The target is a Gfo/Idh/MocA family protein from Brevibacillus.

Target sequence: MEFANAPRFAPEYEQAHEQIKKGAIGKAGVIRLRRGAPASSRNGEKCIFQALGMREFDWLRWTFGEVERVMAREVKYTNESGQIVHYALVMLRMAGGAIAHVELSWAEGTEHASFELTGDQGMITHDSRESTPIRWSRGEQFLSPTFPEMDQMQRQREHFVRCVQKQEVPCLPSRDLLAALDIASAARESVRTGQPVTLMQGGDEG

Starting minibinder sequence: MKILYESPEKDEELLEAIFEKLKEADFSKDYIEIEFKGVEGTFEIFDVDEEDGKKIVSGYYREENEIYSFKVEL

Predicted structure:
């Protein structure tokens, strides 16, 4: 996993995080995240939950708190055209009671990321394939005047500068990286056993 | 019928069939078999919760090589 590409440092994900913290959707109910990439981008990676999922798992923990339980299903088969179809679905029970859904795919034509965040006061959406970076669905749409272009451009420039410098690559703290790995491991275990997996809090030995 | 989440999107008739089966379930098993238009599938239960006297069920519906996730208020 590349730390520089972690969603918590991406403008749309930072904005959604900030809005959630301000109560924009109220009490979180349904949380949907998607991440897809072409099969050619696997590059020998074996675990879809580590390769694609850890980014979403870290953002979930950062935004919605700790993960209590994980259940996952993975589909992998060769279709009649000889192409490998590979995708996974992950459900996570967040400590506050919300159920998060993470959809991961190595069956896409191009890289995609999206989210739908639903609570009792509204819904926030993002889709990397659309020109509108973030929308609020309470009858309000917030791309134009409420998200200054300079702010978004500045964050993109700051990210670019850090990547070019290499020595200032943003990194997840070790605890957050390990927690995301624990979720990915739990998802893999759930696929293997067919059962949900309960997680221990915060790296505590229990 | 109140569908709180579905992915990928699915035929409304199938969703209604799943919902009706969940309303009748006793949840003693962690899965429910569903037959729809001659196709056999399974709803695998992740979580059953209760809010304001209503059950909220999350899980997976699986048929052939497809899998779908749902969150439903009964």
């Amino acid at each position: 996993m590349e730390f520089a590409n972690a969603p918590r440092f991406a403008p749309e994900y930072e904005q959604a995080h900030e809005q959630i913290k301000k109560g924009a959707i109220g009490k979180a109910g349904v949380i949907r995240l998607r991440r897809g990439a072409p099969a050619s981008s696997r590059n020998g990676e074996k675990c879809i939950f580590q390769a694609l999922g850890m980014r979403e798992f870290d953002w979930l923990r950062w935004t919605f708190g700790e993960v209590e339980r994980v259940m996952a299903r993975e589909v992998k088969y060769t279709n009649e055209s000889g192409q490998i179809v590979h995708y996974a679905l992950v459900m996570l029970r967040m400590a506050g009671g919300a159920i998060a859904h993470v959809e991961l795919s190595w069956a896409e034509g191009t890289e995609h990321a999206s989210f739908e965040l639903t609570g009792d006061q509204g819904m926030i959406t993002h889709d990397s394939r659309e020109s509108t970076p973030i929308r609020w669905s309470r009858g309000e749409q917030f791309l134009s005047p409420t998200f200054p272009e300079m702010d978004q451009m500045q964050r993109q420039r700051e990210h670019f500068v850090r990547c070019v410098q290499k020595q200032e690559v943003p990194c997840l703290p070790s605890r957050d990286l390990l927690a995301a790995l624990d979720i990915a491991s739990a998802a893999r275990e759930s696929v293997r056993t067919g059962q949900p997996v309960t997680l221990m809090q915060g790296g505590d030995e229990g | 019928m109140k569908i709180l989440y579905e992915s990928p999107e699915k035929d409304e008739e199938l969703l209604e069939a799943i919902f009706e089966k969940l309303k009748e379930a006793d949840f003693s098993k962690d899965y429910i078999e569903i037959e729809f238009k001659g196709v056999e599938g399974t709803f695998e239960i992740f979580d059953v919760d209760e809010e304001d006297g209503k059950k909220i069920v999350s899980g997976y519906y699986r048929e052939e090589n497809e899998i779908y996730s749902f969150k439903v208020e009964l």

All structures and outcomes here are computed predictions, and none was measured.

Round 1 made the swap Ile45Lys in the binder's third strand, where isoleucine only grazed target Met71. The modelled interface deteriorated sharply, and no reliable pose emerged. So slight a contact explains little, though the isoleucine may have supported the binder's own fold.

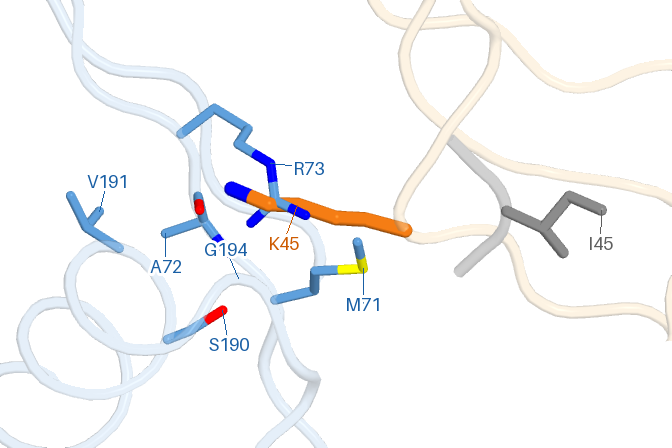
Ile45Lys overlaid on the parent pose near target Met71, with the old side chain gray, the new one orange and target residues blue. In every panel, a dashed line is a polar contact in that particular model; some don't hold up in repeat predictions, and the text doesn't count them.

Round 2, again from the starting sequence, paired Val48Glu with Ile67Ser. Val48 in strand 3 had no steady target contact, while Ile67 in strand 5 lay against target Arg73, Val75, Tyr87 and Leu89. A large deterioration followed, and the binder could not be placed with confidence. Lost nonpolar packing is a plausible cause, but neither swap was tested alone.

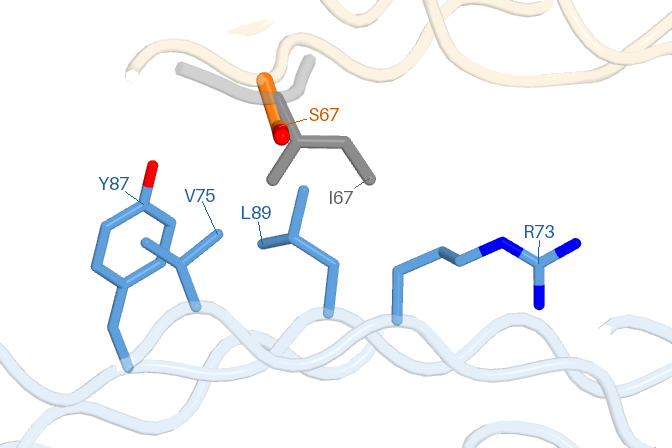
Ile67Ser overlaid on the parent pose beside target Arg73, Val75, Tyr87 and Leu89.

In round 3, Leu4Phe replaced a first-strand residue that brushed target Val30. The modelled interface held level, and the swap was not kept. Phenylalanine also barely reached Val30, suggesting that its extra bulk added no useful packing.

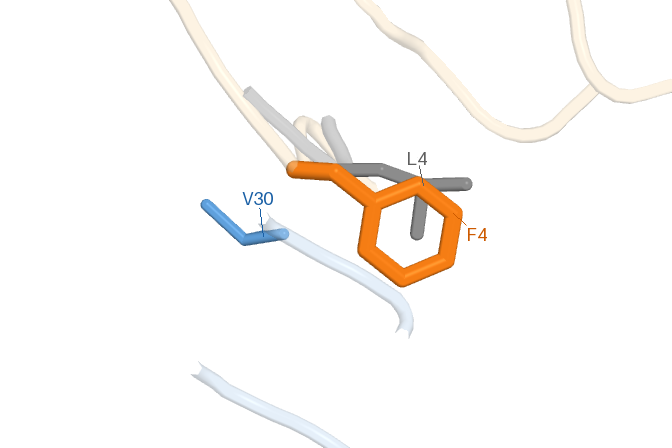
Leu4Phe next to target Val30.

Round 4 tried Tyr60Phe in strand 4. The tyrosine rested on target Met71, Arg73, Leu89 and Met91 and hydrogen-bonded to the backbone there. The modelled interface improved, and this variant became the parent sequence. Phenylalanine gave up the hydrogen bonds but kept the packing and added target Ala72 and Val90. Burying a hydroxyl means stripping away its water, so this largely nonpolar patch may suit a plain ring better.

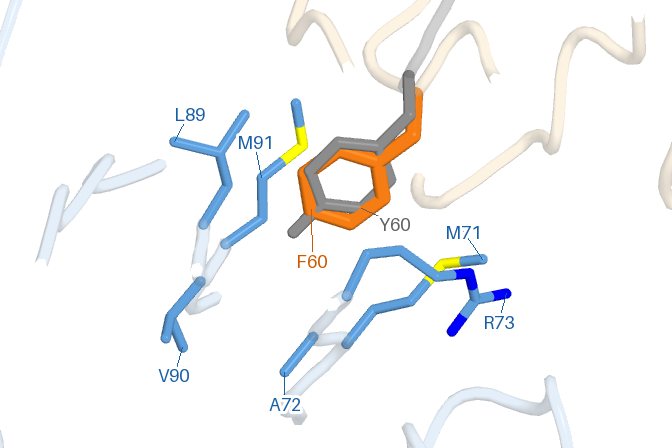
Tyr60Phe among target Met71, Ala72, Arg73, Leu89, Val90 and Met91.

Round 5 reversed a charge in strand 5 with Glu66Lys, where glutamate skimmed target Tyr87. The swap improved the modelled interface and joined the parent sequence. Lysine made only glancing contact with target Val75 and Tyr87, which does not explain the gain.

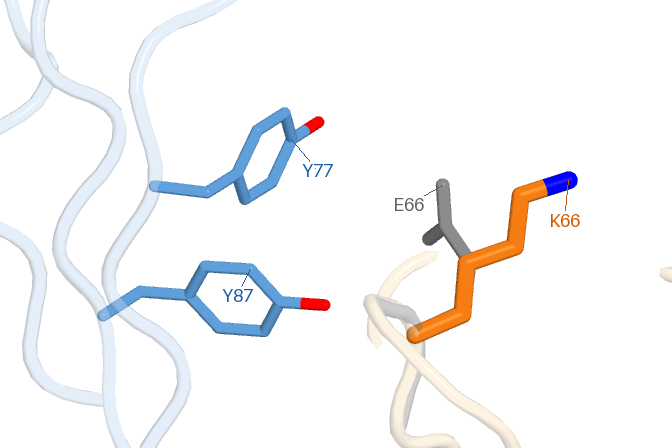
Glu66Lys near target Tyr77 and Tyr87.

Round 6 combined Phe60Ile, on the patch around target Met71 and Leu89, with Asn65Ile, in a loop touching target Tyr77. The modelled interface deteriorated greatly. Ile65 still met Tyr77, but Ile60 lost target Ala72 and Val90, and binder Ile67 lost a backbone hydrogen bond to target Tyr87. Thinner packing or an altered loop could have been responsible.

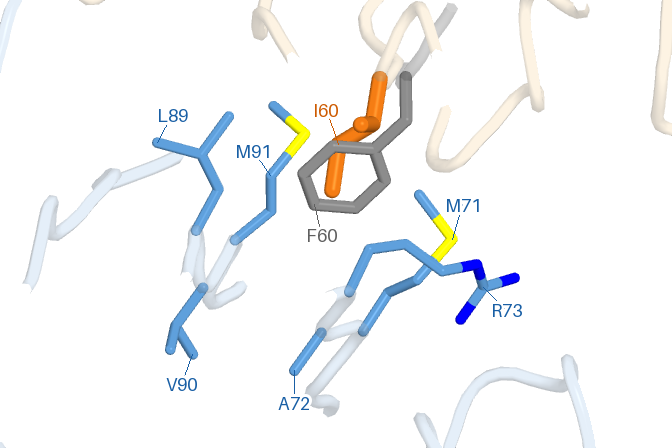
Phe60Ile facing target Met71, Arg73, Leu89 and Met91.

Round 7 put Tyr5Glu into strand 1, where the ring leaned on target Arg32 and His101. This time the modelled interface deteriorated. Glutamate kept the His101 contact but lost Arg32 despite their opposite charges, suggesting that the arginine was better served by a broad aromatic face.

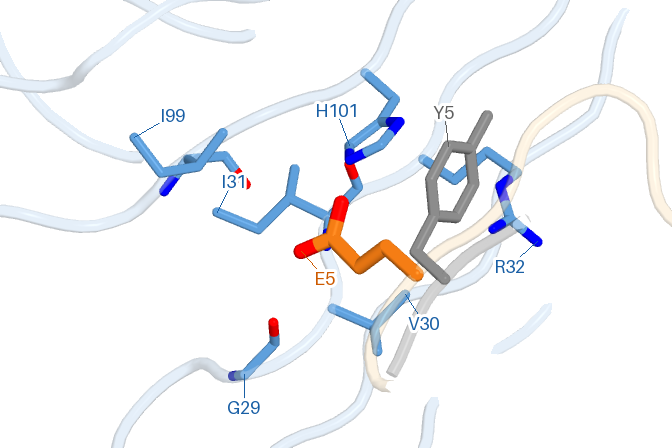
Tyr5Glu beside target Val30, Arg32 and His101.

Round 8 brought Pro8Glu and Lys71Thr together. The loop proline lightly touched target Arg32 and Glu103, and the strand 5 lysine hydrogen-bonded to the backbone of target Gly29. The modelled interface improved greatly, and both swaps entered the parent sequence. Glu8 had no steady partner, whereas Thr71 hydrogen-bonded to target His101. Binder Tyr5 gained packing against target Val30 and a hydrogen bond to Glu103, and binder Glu6 formed a backbone hydrogen bond with target Arg32. Although some packing was lost elsewhere, strand 1 seemed to settle better, through either swap or both.

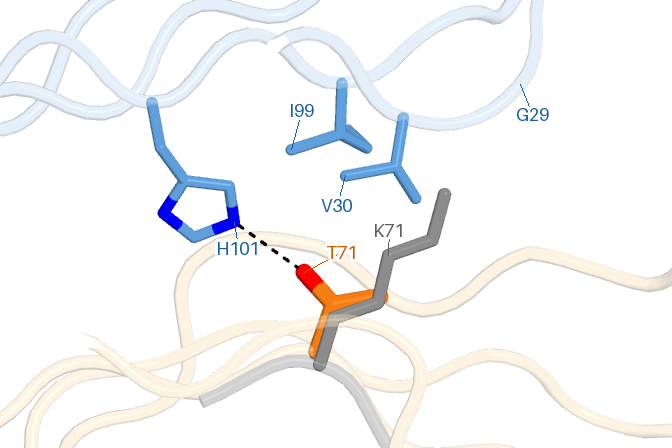
Lys71Thr with target Gly29, Val30, Ile99 and His101.

Round 9 tested Phe60Ile alone, replacing the ring that covered target Met71, Ala72, Arg73, Leu89 and Met91. The modelled interface was essentially unchanged, and Phe60 stayed. Isoleucine held all those partners except Ala72, so a branched nonpolar group apparently sufficed. This casts suspicion on Asn65Ile in round 6, although the parent sequence had since changed.

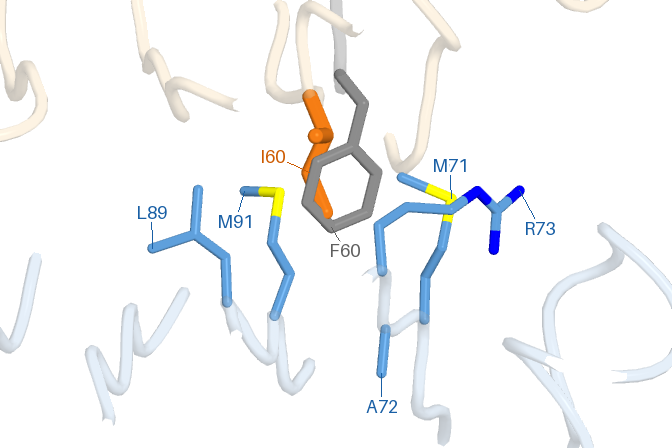
Phe60Ile against target Met71, Ala72, Arg73, Leu89 and Met91.

Round 10 made Leu4Met, at a leucine that by now sat against target Val30. The modelled interface neither improved nor deteriorated appreciably, so leucine remained. Methionine made the same contact, and, taken with round 3, this suggests a position tolerant of different nonpolar shapes.

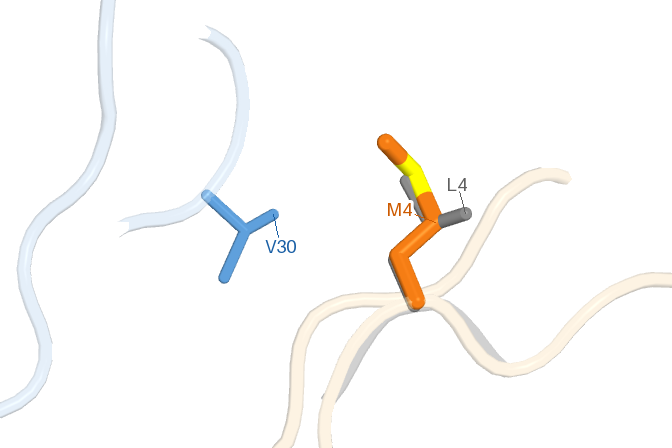
Leu4Met alongside target Val30.

In round 11, Phe46Ala removed a strand 3 ring that contacted target Arg69, Val70, Met71, Met91, Leu92, Arg93 and Pro196; the residue also made a backbone hydrogen bond to Arg69. The modelled interface fared about the same, and the parent sequence kept Phe46. Alanine touched only the two methionines. Binder Ser58 newly met target Met91, and binder Glu8 formed a salt bridge with target Arg34, perhaps offsetting the loss. A long list of contacts need not make a side chain indispensable.

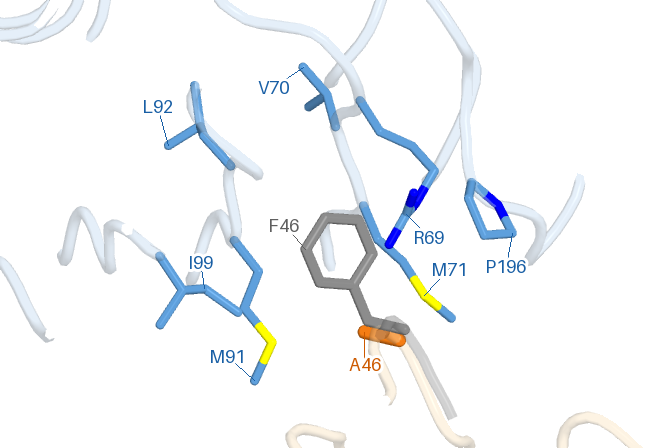
Phe46Ala amid target Arg69, Met71, Met91 and Pro196.

Round 12 replaced the same ring, seated on target Met71 and Met91, through Phe46Ser. Here the modelled interface deteriorated severely. The binder shifted, and Ser46 hydrogen-bonded to target Gln50 instead. Since the similarly small alanine was tolerated, polarity is a likelier cause than size.

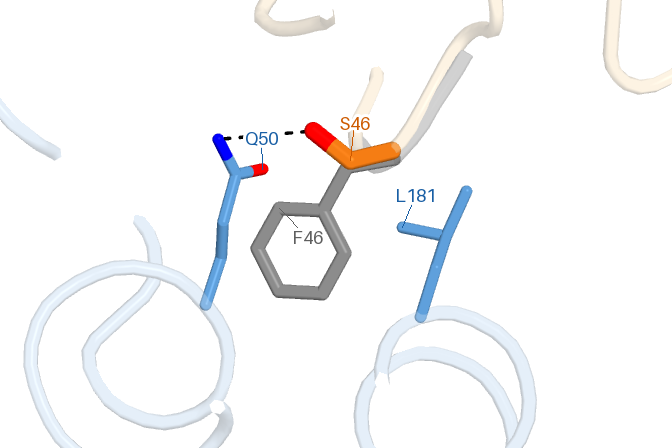
Phe46Ser near target Gln50 and Leu181, with the parent binder overlaid on the new pose.

Round 13 joined Tyr5Glu to Phe46Glu, removing one ring from target Val30, Arg32, His101 and Glu103 and another from the methionine patch. The deterioration was large, leaving no trustworthy pose. Tyr5Glu had already been unfavorable alone, and a charge on the nonpolar patch probably compounded the harm.

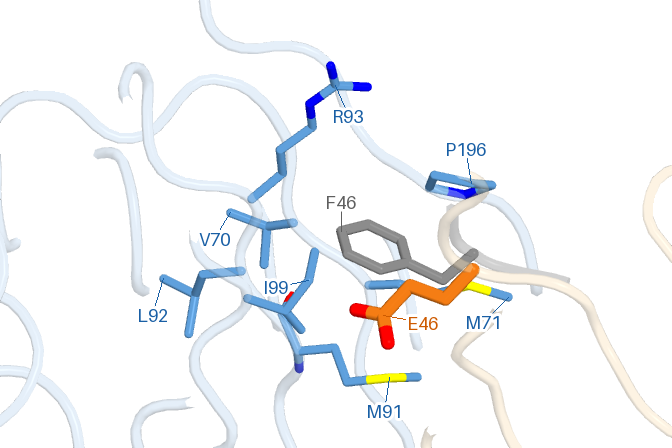
Phe46Glu overlaid on the parent pose by target Met71, Met91 and Arg93.

Round 14 tried Glu44Leu in strand 3, where glutamate formed a salt bridge with target Arg73. The modelled interface deteriorated markedly. Leucine only grazed target Met71 and Arg73, and new salt bridges from binder Glu8 to target Arg32 and Arg34 apparently could not make up for the lost charge pair.

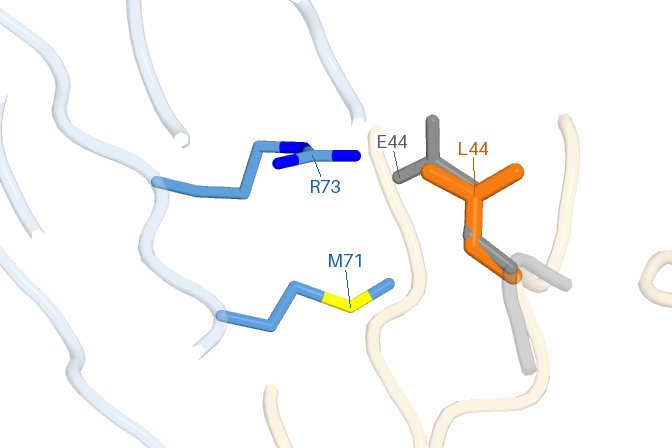
Glu44Leu beside target Met71 and Arg73.

Round 15 coupled Phe46Tyr, on the methionine patch, with Ile67Ser, where isoleucine rested on target Arg73 and Val75. Together they caused a steep deterioration of the modelled interface. Tyr46 hydrogen-bonded to the backbone of target Arg69 and Arg93 but lost some packing, while Ser67 traded its packing for a backbone hydrogen bond to target Tyr87. Either exchange could have been costly.

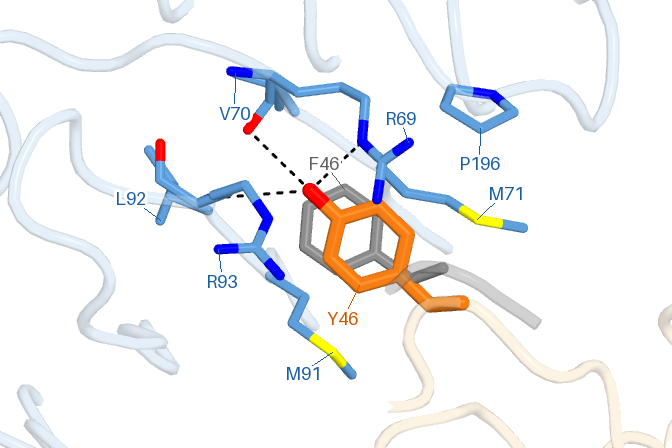
Phe46Tyr among target Arg69, Met71, Met91 and Arg93.

In round 16, Ser69Leu enlarged a strand 5 residue that scarcely reached target Leu89 and His101. The modelled interface deteriorated badly. Leucine packed against both and against target Met91, but binder Leu4 and Glu6 lost their respective contacts with target Val30 and Arg32. The added bulk may have pushed strand 1 out of place.

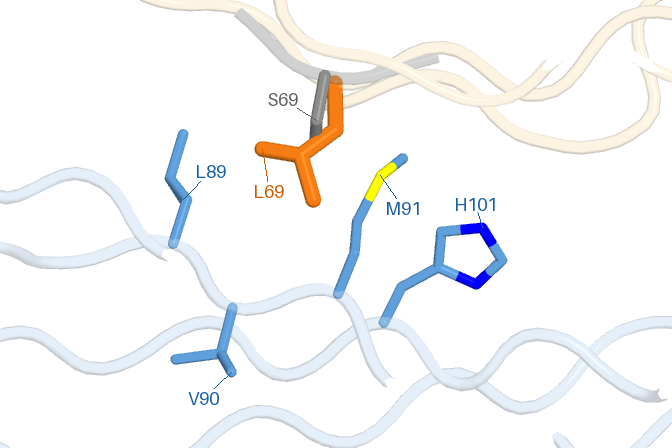
Ser69Leu facing target Leu89, Met91 and His101.

Round 17 isolated Phe46Tyr, adding a hydroxyl to the ring lying on target Met71, Met91 and their neighbors. Deterioration of the modelled interface was again large. As in round 15, tyrosine bonded to the backbone of target Arg69 and Arg93 while losing packing with Val70, Leu92 and Arg93. Like the serine result, this suggests that the site disfavors polar groups, even when they find hydrogen bonds.

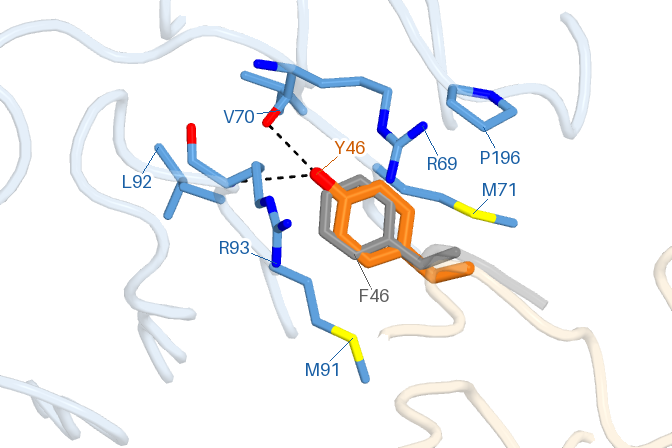
Phe46Tyr with target Arg69, Val70, Leu92 and Arg93.

Round 18 paired Tyr5Ser with Thr71Tyr. Tyr5 lay on target Val30, Arg32 and His101 and hydrogen-bonded to Glu103, while Thr71 bonded to target His101. The modelled interface deteriorated sharply. Ser5 made only a backbone hydrogen bond to target Arg32, and Tyr71 lay on target Val30 and Ile99 without the His101 bond. The new ring seemingly could not replace what was lost, though the two effects cannot be separated.

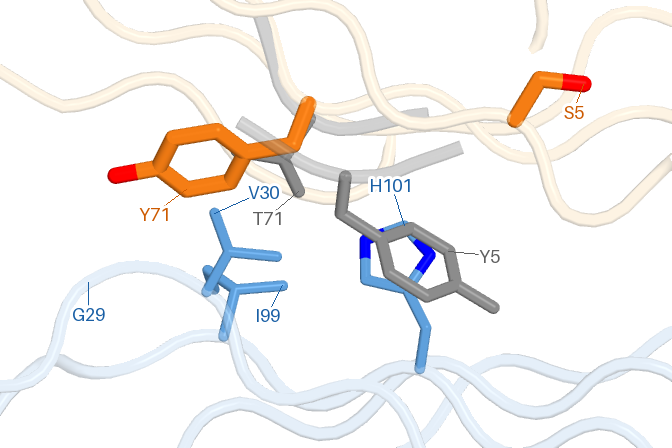
Tyr5Ser and Thr71Tyr near target Val30, Ile99 and His101, with the parent binder overlaid on the new pose.

The best design was the parent sequence from round 8, carrying Pro8Glu, Tyr60Phe, Glu66Lys and Lys71Thr. Its modelled interface was confidently predicted and greatly improved over the start.

Final sequence: MKILYESEEKDEELLEAIFEKLKEADFSKDYIEIEFKGVEGTFEIFDVDEEDGKKIVSGFYREENKIYSFTVEL

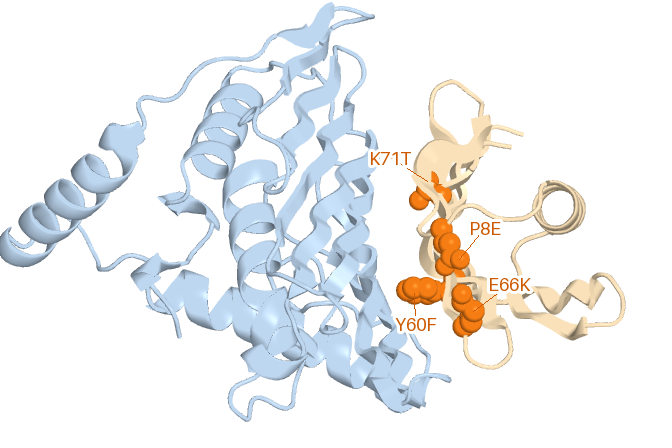
The final complex, with the target pale blue, the binder pale orange and side chains that differ from the start as orange spheres.

Against this target, the predictions favor nonpolar side chains at binder positions 46 and 60, over the strands bearing target Met71 and Met91. Phenylalanine suited both, with Ala46 and Ile60 each tolerated. They also favor Tyr5 against target Arg32 and His101, and an acidic residue at 44 facing target Arg73. Binder Asp47 paired with target Arg69 and Arg93, and binder Ile67 covered target Arg73 and Val75, though neither was varied alone. Lys66 was favored for unclear reasons, Glu8 and Thr71 were favored as a pair, and position 4 accepted several nonpolar residues. The changes to avoid in the binder are polar groups at 46, tyrosine at 60, lysine at 45 and leucine's bulk at 69, even where they offer extra hydrogen bonds or contacts.